# Substitutions in a minibinder designed against a BLUF domain-containing protein

Target sequence (Hyphomicrobiales): MKRIELNRDQQLAPDTCRLIYVSEMTIAGKRPSVARQVSAILEASREFNRRAGITGALLCDLKRFTQVLEGPPHTVKSLYGHIACDSRHKNVTLLEFISVPKREFETWSMAYVVAPPKHVAHYSEQGDGSKSEAELIVDLMRYLLLQRSSN

Starting binder (86 residues): KEKIDFDFKPSGNPFDNVDDLPDSFEYDGKKYIIKKPLALPSEEENIFYIDLTAEDEETGDIKYFEVTVTVDLEKGTAEAEIELDD

A model of the two together, with the target as the first chain:
């Protein structure tokens, strides 16, 4: 009686998607108030993502959020729908939503990285044409994470 | 704003200085316990901010501070200024 087990092995094929979006921050107020709102977003995201099997990273440059979400396709798509309606940002633009063979941020329910706005713009416009904008963003966010001493 | 010595080491990565933060600091004659730091960038590559949620050790009151970190890699310095967020 091994027929069902072969189907289970076939169902272990990768089911992980990566979603990347960019948005404009609408968080108003002085910089400390912005920081507290970003911190609240991170806390809620980490709690939800841990339960839902989602991993990812959030890049803040004071003007824009850039976020990578990784996990089951339907869960990631549903989460993105809720994120897109959040009033703390606008002009939410989907850059990528694809199946991937592995996660880039697997140990992080939500990694947090920062960079100056012009640094992010220059990196995204890197000019040899061999990588997509989405690939450049993942590279930047992984680079910023690897520079942290808490690995 | 006033200068504060967090013994920061100069770094191009704000999270190295977040990791260097002490457990507590003094401000205006009171001791504060750091509960939650958050880094934010600035428009300039050599300046960043650390927002601190901190607890007054004696009263338990929560206060918010902004640390401005100015990095000069040529001089090998990372200077901090702190301000209470009213």
């Amino acid at each position: 009686m091994k027929r069902i087990e072969l189907n289970r092995d076939q169902q272990l094929a990768p089911d992980t998607c990566r979603l990347i979006y960019v948005s404009e921050m609408t968080i108003a107020g002085k910089r400390p108030s912005v920081a507290r709102q970003v911190s609240a977003i991170l806390e809620a995201s980490r709690e939800f993502n841990r339960r839902a099997g989602i991993t990812g990273a959030l890049l803040c440059d004071l003007k824009r959020f850039t976020q990578v979400l990784e996990g089951p396709p339907h869960t990631v798509k549903s989460l993105y729908g809720h994120i897109a309606c959040d009033s703390r940002h606008k002009n939410v633009t989907l850059l990528e939503f694809i199946s991937v063979p592995k996660r880039e941020f697997e140990t992080w329910s939500m990694a947090y990285v920062v960079a100056p706005p012009k640094h992010v713009a220059h990196y995204s416009e890197q000019g040899d044409g061999s990588k997509s904008e989405a690939e450049l963003i993942v590279d930047l966010m992984r680079y910023l994470l690897l520079q942290r001493s808490s690995n | 704003k006033e200068k504060i010595d967090f013994d920061f080491k100069p770094s191009g990565n704000p999270f190295d200085n977040v990791d260097d933060l002490p457990d507590s600091f003094e401000y205006d004659g009171k001791k504060y316990i750091i509960k939650k730091p958050l880094a934010l960038p600035s428009e300039e590559e050599n300046i960043f901010y650390i927002d601190l949620t901190a607890e007054d050790e004696e009263t338990g009151d929560i206060k918010y501070f902004e640390v401005t970190v100015t990095v000069d890699l040529e001089k090998g310095t990372a200077e901090a200024e702190i301000e209470l967020d009213d």

The site on the target comprises a helical stretch from Arg31 to Glu43, the segments from Cys60 to Lys63 and Tyr112 to Lys118, and the C-terminal region around Leu144. All structures and binding outcomes here are computed predictions, not assay results.

Each trial alters the baseline, the best design so far. Substituted residues belong to the binder, and the residues they contact belong to the target.

## Trial 1: leucine in place of Glu66, tyrosine in place of Asp85

Glu66 and Asp85 both touch the target's Pro32 and form salt bridges with Arg31 and Arg36, respectively. Versus the baseline, the variant is predicted to bind worse. Leu66 only grazes Arg31, while Tyr85 still meets Pro32. Losing both charge pairs is a plausible cause, and the baseline stands.

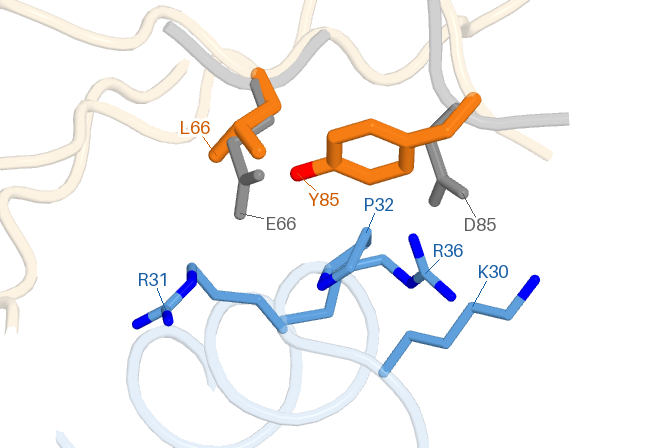
Leucine at 66 and tyrosine at 85 near the target's Arg31, Pro32 and Arg36, with old side chains gray, new ones orange and target residues blue. In every panel, a dashed line is a polar contact in that particular model; the discussion ignores those that don't recur across predictions.

## Trial 2: glutamate in place of Ser42, asparagine in place of Glu45

Both original loop residues lightly touch the target's Pro116. In this model, the pair appears to leave the binder worse at binding and is dropped. Glu42 rests against Pro116, Asn45 has no stable partner, and the binder's Glu43 trades Lys63 for Arg31, suggesting an unfavorable shift of the loop.

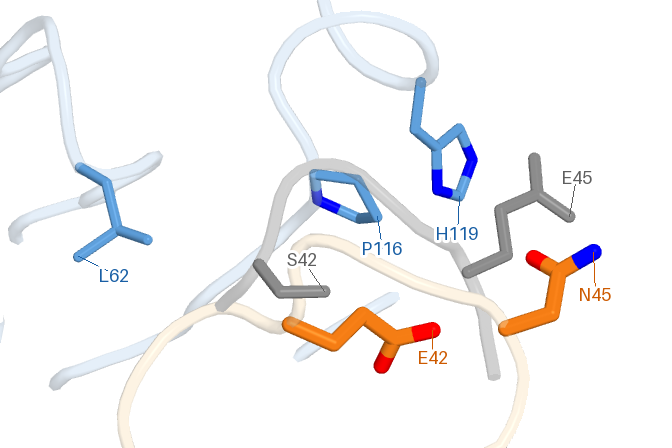
Glutamate at 42 and asparagine at 45 beside the target's Leu62, Pro116 and His119.

## Trial 3: leucine in place of Glu43, arginine in place of Glu44

The binder's Glu43 forms a salt bridge with Lys63, and Glu44 brushes Pro116. With these substitutions, the binder is expected to hold the target far more loosely, so neither is kept. No reliable complex emerges. Making this acidic loop more positive may suit the nearby target lysine poorly.

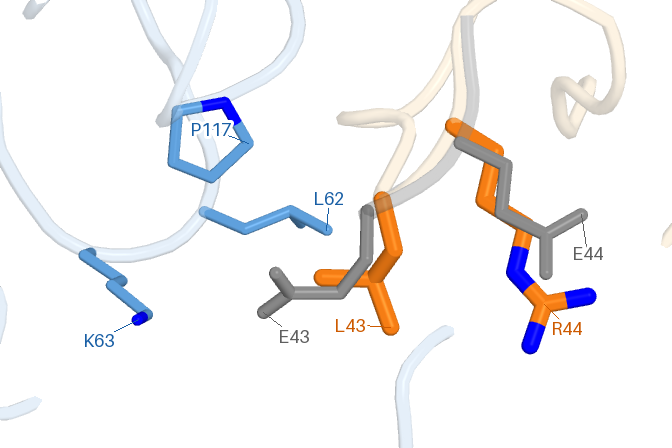
Leucine at 43 and arginine at 44, overlaid on the earlier pose near the target's Leu62, Lys63 and Pro117.

## Trial 4: threonine in place of Asp19, leucine in place of Lys36

Asp19, in the first helix, has no stable partner, while Lys36, on the second strand, pairs with the target's Glu43. Predicted binding is greatly diminished, and the baseline remains. Leucine cannot form that salt bridge, but without a dependable pose the cause stays uncertain.

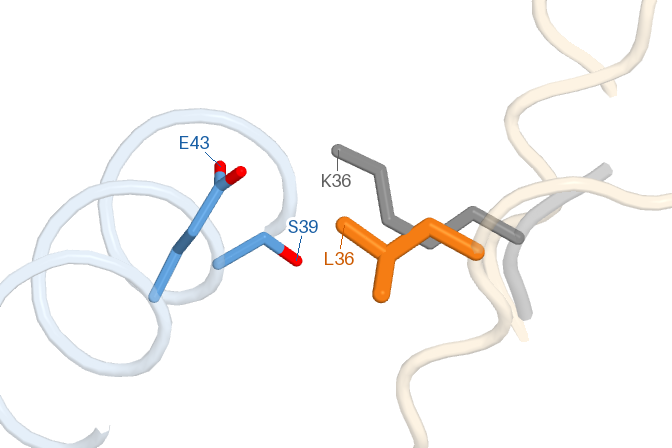
Leucine at 36 with the target's Ser39 and Glu43.

## Trial 5: phenylalanine in place of Leu73, threonine in place of Asp85

Leu73 lies in a loop without steady target contact, and Asp85 meets Pro32 and Arg36. Versus the baseline, the variant is predicted to bind better and becomes the new baseline. Thr85 retains Pro32 without the salt bridge, and Phe73 finds no partner. Elsewhere, the binder's Phe15 moves toward Ala115 and Pro116, and Asn13 gains Leu144. The local contacts do not explain the gain.

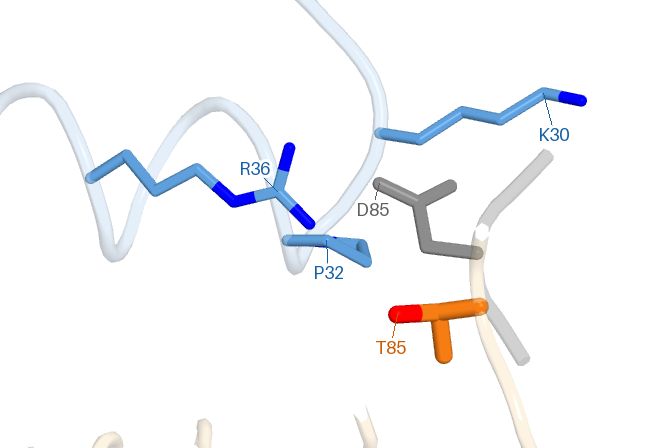
Threonine at 85 near the target's Lys30, Pro32 and Arg36.

## Trial 6: isoleucine in place of Ser11, aspartate in place of Lys36

Ser11 grazes the target's Gln147, and Lys36 has no stable partner in this baseline. In this model, the pair appears to leave binding about the same and is not adopted. Neither new residue makes steady contact. Tolerance of a charge reversal suggests that the earlier Lys36 salt bridge is dispensable here.

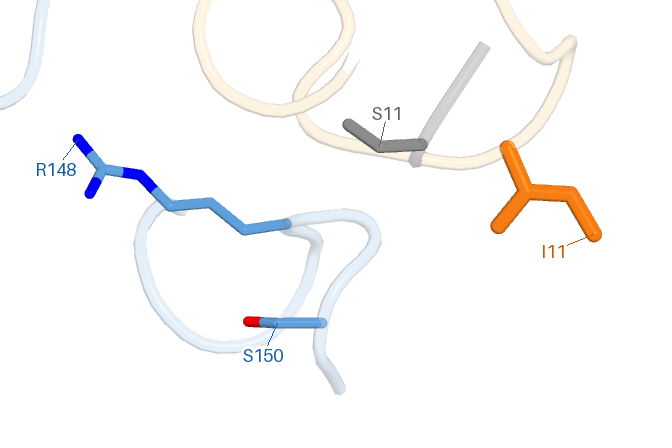
Isoleucine at 11 near the target's Arg148 and Ser150.

## Trial 7: leucine in place of Phe15, aspartate in place of Glu45

Phe15 lies against the target's Val114 to Pro116, His119 and Leu144, and Glu45 against Pro116. The variant is expected to bind about as tightly as the baseline, which is retained. Leu15 meets Leu145 and Arg148 instead, while Asp45 skims Lys118 and His119. This surface apparently accepts more than one arrangement of hydrophobic side chains.

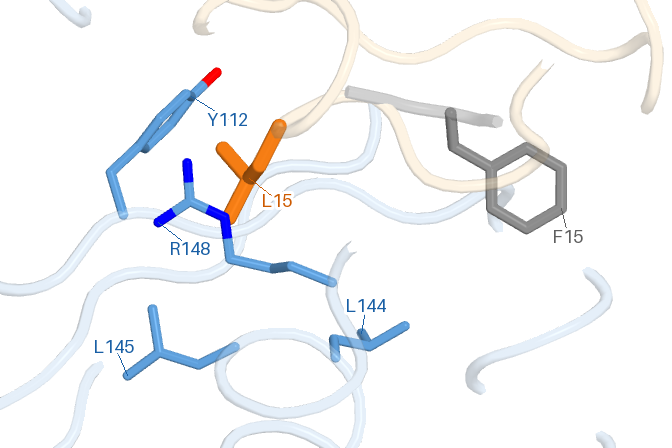
Leucine at 15, with the old binder overlaid on the new pose, near the target's Tyr112, Leu144, Leu145 and Arg148.

## Trial 8: serine in place of Asp19, valine in place of Pro41

Asp19 now brushes Arg148, and Pro41, on the second strand, nestles among the target's Asp61, Leu62, Val114 and Ala115. Predicted binding is greatly diminished, and the pair is discarded. Ser19 has no partner, and Val41 gains Pro116 but loses Asp61 and Leu62. Proline's compact ring may fit this pocket better, although Asp19 was also replaced in the large loss of trial 4.

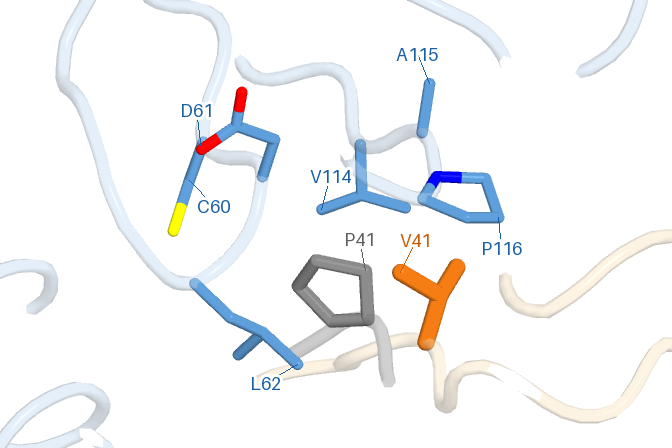
Valine at 41 among the target's Asp61, Leu62, Val114, Ala115 and Pro116.

## Trial 9: isoleucine in place of Asn13 and of Pro41

Asn13 hydrogen-bonds to the backbone of the target's Leu144, and Pro41 occupies its pocket. Versus the baseline, the variant is predicted to bind far worse and is set aside. It cannot be placed reliably. Isoleucine cannot make the side-chain hydrogen bond at 13 and may crowd the pocket at 41.

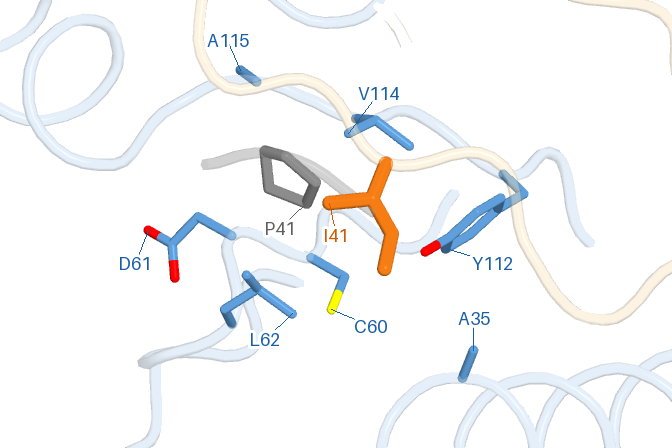
Isoleucine at 41 near the target's Asp61, Leu62, Val114 and Ala115.

## Trial 10: arginine in place of Pro41 and of Tyr49

Pro41 sits between the target's Leu62 and Val114, and Tyr49, on the third strand, lies against Arg31. In this model, the pair appears to leave the binder much worse at binding and is not kept. The pose is unresolved. Arg41 is probably too long and polar for the pocket, and Arg49 would face a like charge.

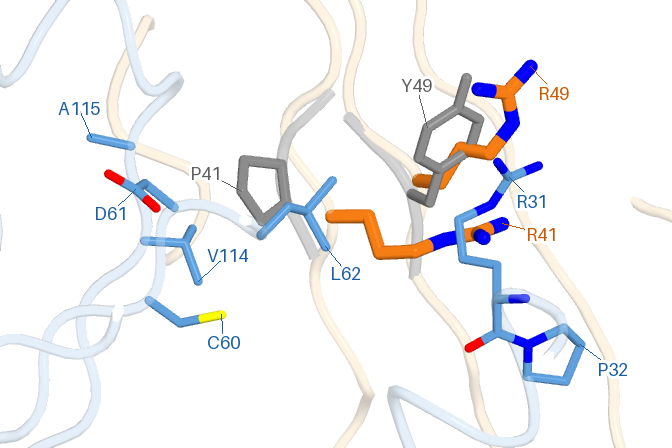
Arginines at 41 and 49, overlaid on the earlier pose near the target's Arg31, Leu62 and Val114.

## Trial 11: tyrosine in place of Glu44, arginine in place of Glu45

Glu44 touches the target's Pro116 lightly, and Glu45 more fully. The variant is expected to bind more loosely, leaving the baseline in place. Both new residues only skim Pro116, with Arg45 also brushing His119. As in trial 3, lost negative charge in this loop may be responsible.

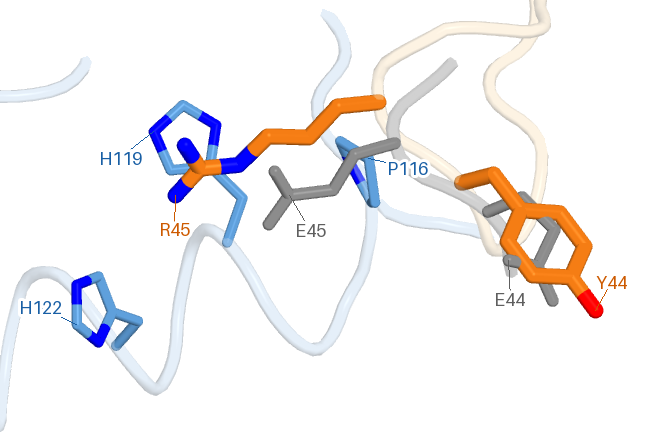
Tyrosine at 44 and arginine at 45 near the target's Pro116, His119 and His122.

## Trial 12: glutamate in place of Asp51, valine in place of Tyr64

On adjacent strands, Asp51 contacts the target's Ala35 and Tyr64 contacts Arg36. Predicted binding is greatly diminished, and neither substitution is retained. Glu51 still meets Ala35, but Val64 loses steady contact. Removing the aromatic ring from Arg36 is a likely contributor, though it is not tested alone.

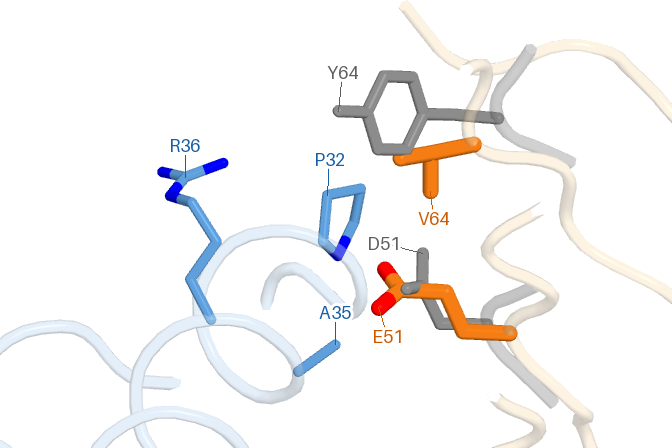
Glutamate at 51 and valine at 64 beside the target's Pro32, Ala35 and Arg36.

## Trial 13: aspartate in place of Ser11, isoleucine in place of Pro41

Ser11 has only marginal contact with the target's Gln147, whereas Pro41 fills its pocket. Versus the baseline, the variant is predicted to bind far worse and is dropped. No credible pose results. Since position 11 tolerated a change earlier and every Pro41 variant fares badly, losing the proline is the likelier cause.

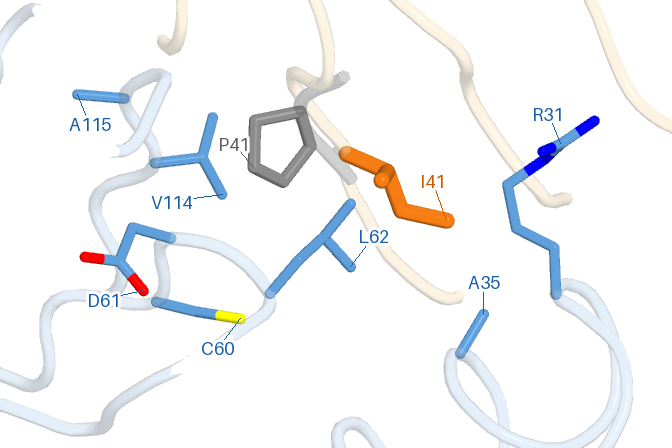
Isoleucine at 41, overlaid on the earlier pose near the target's Asp61, Leu62, Val114 and Ala115.

## Trial 14: leucine in place of Phe15, phenylalanine in place of Asp51

Phe15 covers the target's Val114 and its neighbors, while Asp51 meets only Ala35. In this model, the pair appears to leave the binder better at binding and becomes the baseline. Leu15 contacts Val113, and Phe51 spreads across Arg31, Pro32 and Ala35. The ring probably suits this exposed helical surface better than a carboxylate. Leu15 gave no gain in trial 7, which points to Phe51 without isolating it.

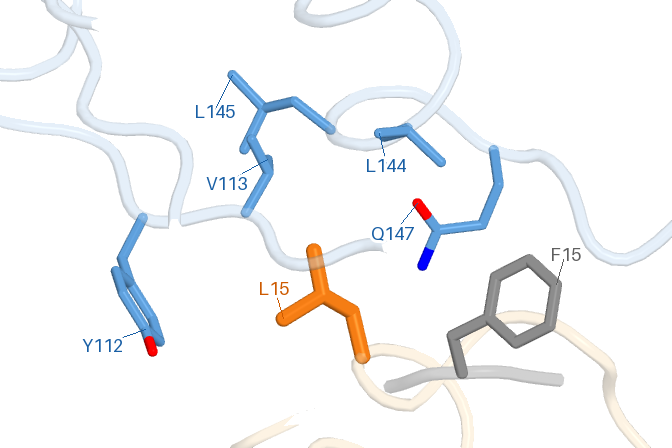
Leucine at 15, with the old binder overlaid on the new pose, near the target's Tyr112, Val113 and Leu144.

## Trial 15: isoleucine in place of Pro14, proline in place of Asp16

In the first helix, Pro14 rests on the target's Val114 and Asp16 grazes Gln147. The variant is expected to bind more loosely and is not adopted. Ile14 meets Tyr143 instead, and Pro16 has no steady partner. Moving the proline further into the helix may distort it.

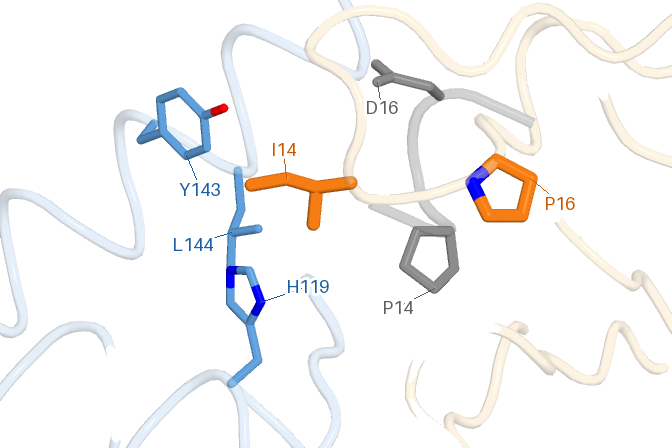
Isoleucine at 14 and proline at 16, with the old binder overlaid on the new pose, near the target's His119, Tyr143 and Leu144.

## Trial 16: phenylalanine in place of Glu44, tyrosine in place of Phe51

Glu44 brushes the target's Pro116, and Phe51 covers Arg31, Pro32 and Ala35. Predicted binding is diminished, so the baseline stands. Tyr51 keeps those contacts and adds a hydrogen bond to Arg31, while Phe44 only skims Pro116. The contacts offer no clear explanation, although every variant lacking Glu44 fares worse.

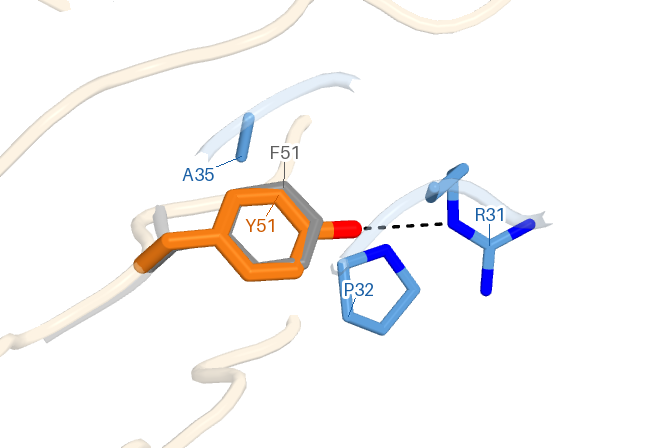
Tyrosine at 51 against the target's Arg31, Pro32 and Ala35.

## The final design

The best design comes from trial 14 and carries Leu15, Phe51, Phe73 and Thr85. It is predicted to bind far better than the starting binder, with a confidently modelled interface.

Final sequence: KEKIDFDFKPSGNPLDNVDDLPDSFEYDGKKYIIKKPLALPSEEENIFYIFLTAEDEETGDIKYFEVTVTVDFEKGTAEAEIELTD

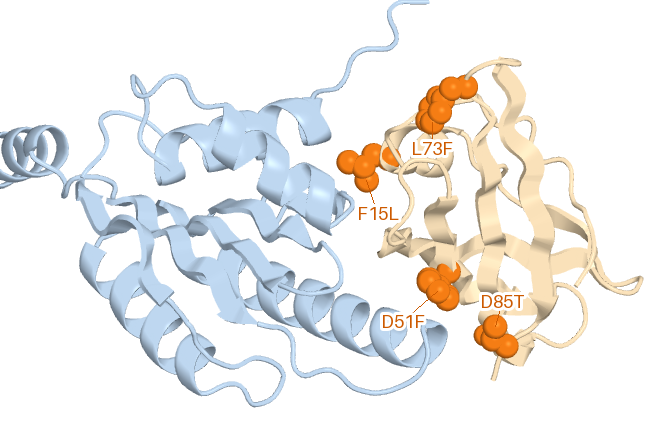
The final complex, with the target pale blue, the binder pale orange and side chains that differ from the start as orange spheres.

## What the target wants from a binder

The predictions favor a largely hydrophobic central strand. The binder's Leu38 and Leu40 cover the target's helix around Ala35, Ala39 makes a backbone hydrogen bond to Tyr112, and Pro41 fits between Leu62 and Val114. Of these, only the proline was varied, and all its replacements accompany large predicted losses.

Against the target's Arg31 to Arg36, the favored arrangement has aromatic binder residues at 49, 51 and 64, with phenylalanine at 51, and Glu66 paired with Arg31. Threonine suffices at 85. At the other side of the site, the binder's Asn13 bonds to the backbone of Leu144, Pro14 meets Val114, and position 15 accepts leucine or phenylalanine.

The predictions disfavor replacing Pro41, removing acids from binder positions 43 to 45, shrinking Tyr64 and moving the first helix's proline, and they suggest caution at Asp19. Because every trial pairs two substitutions, these preferences for single positions remain inferences.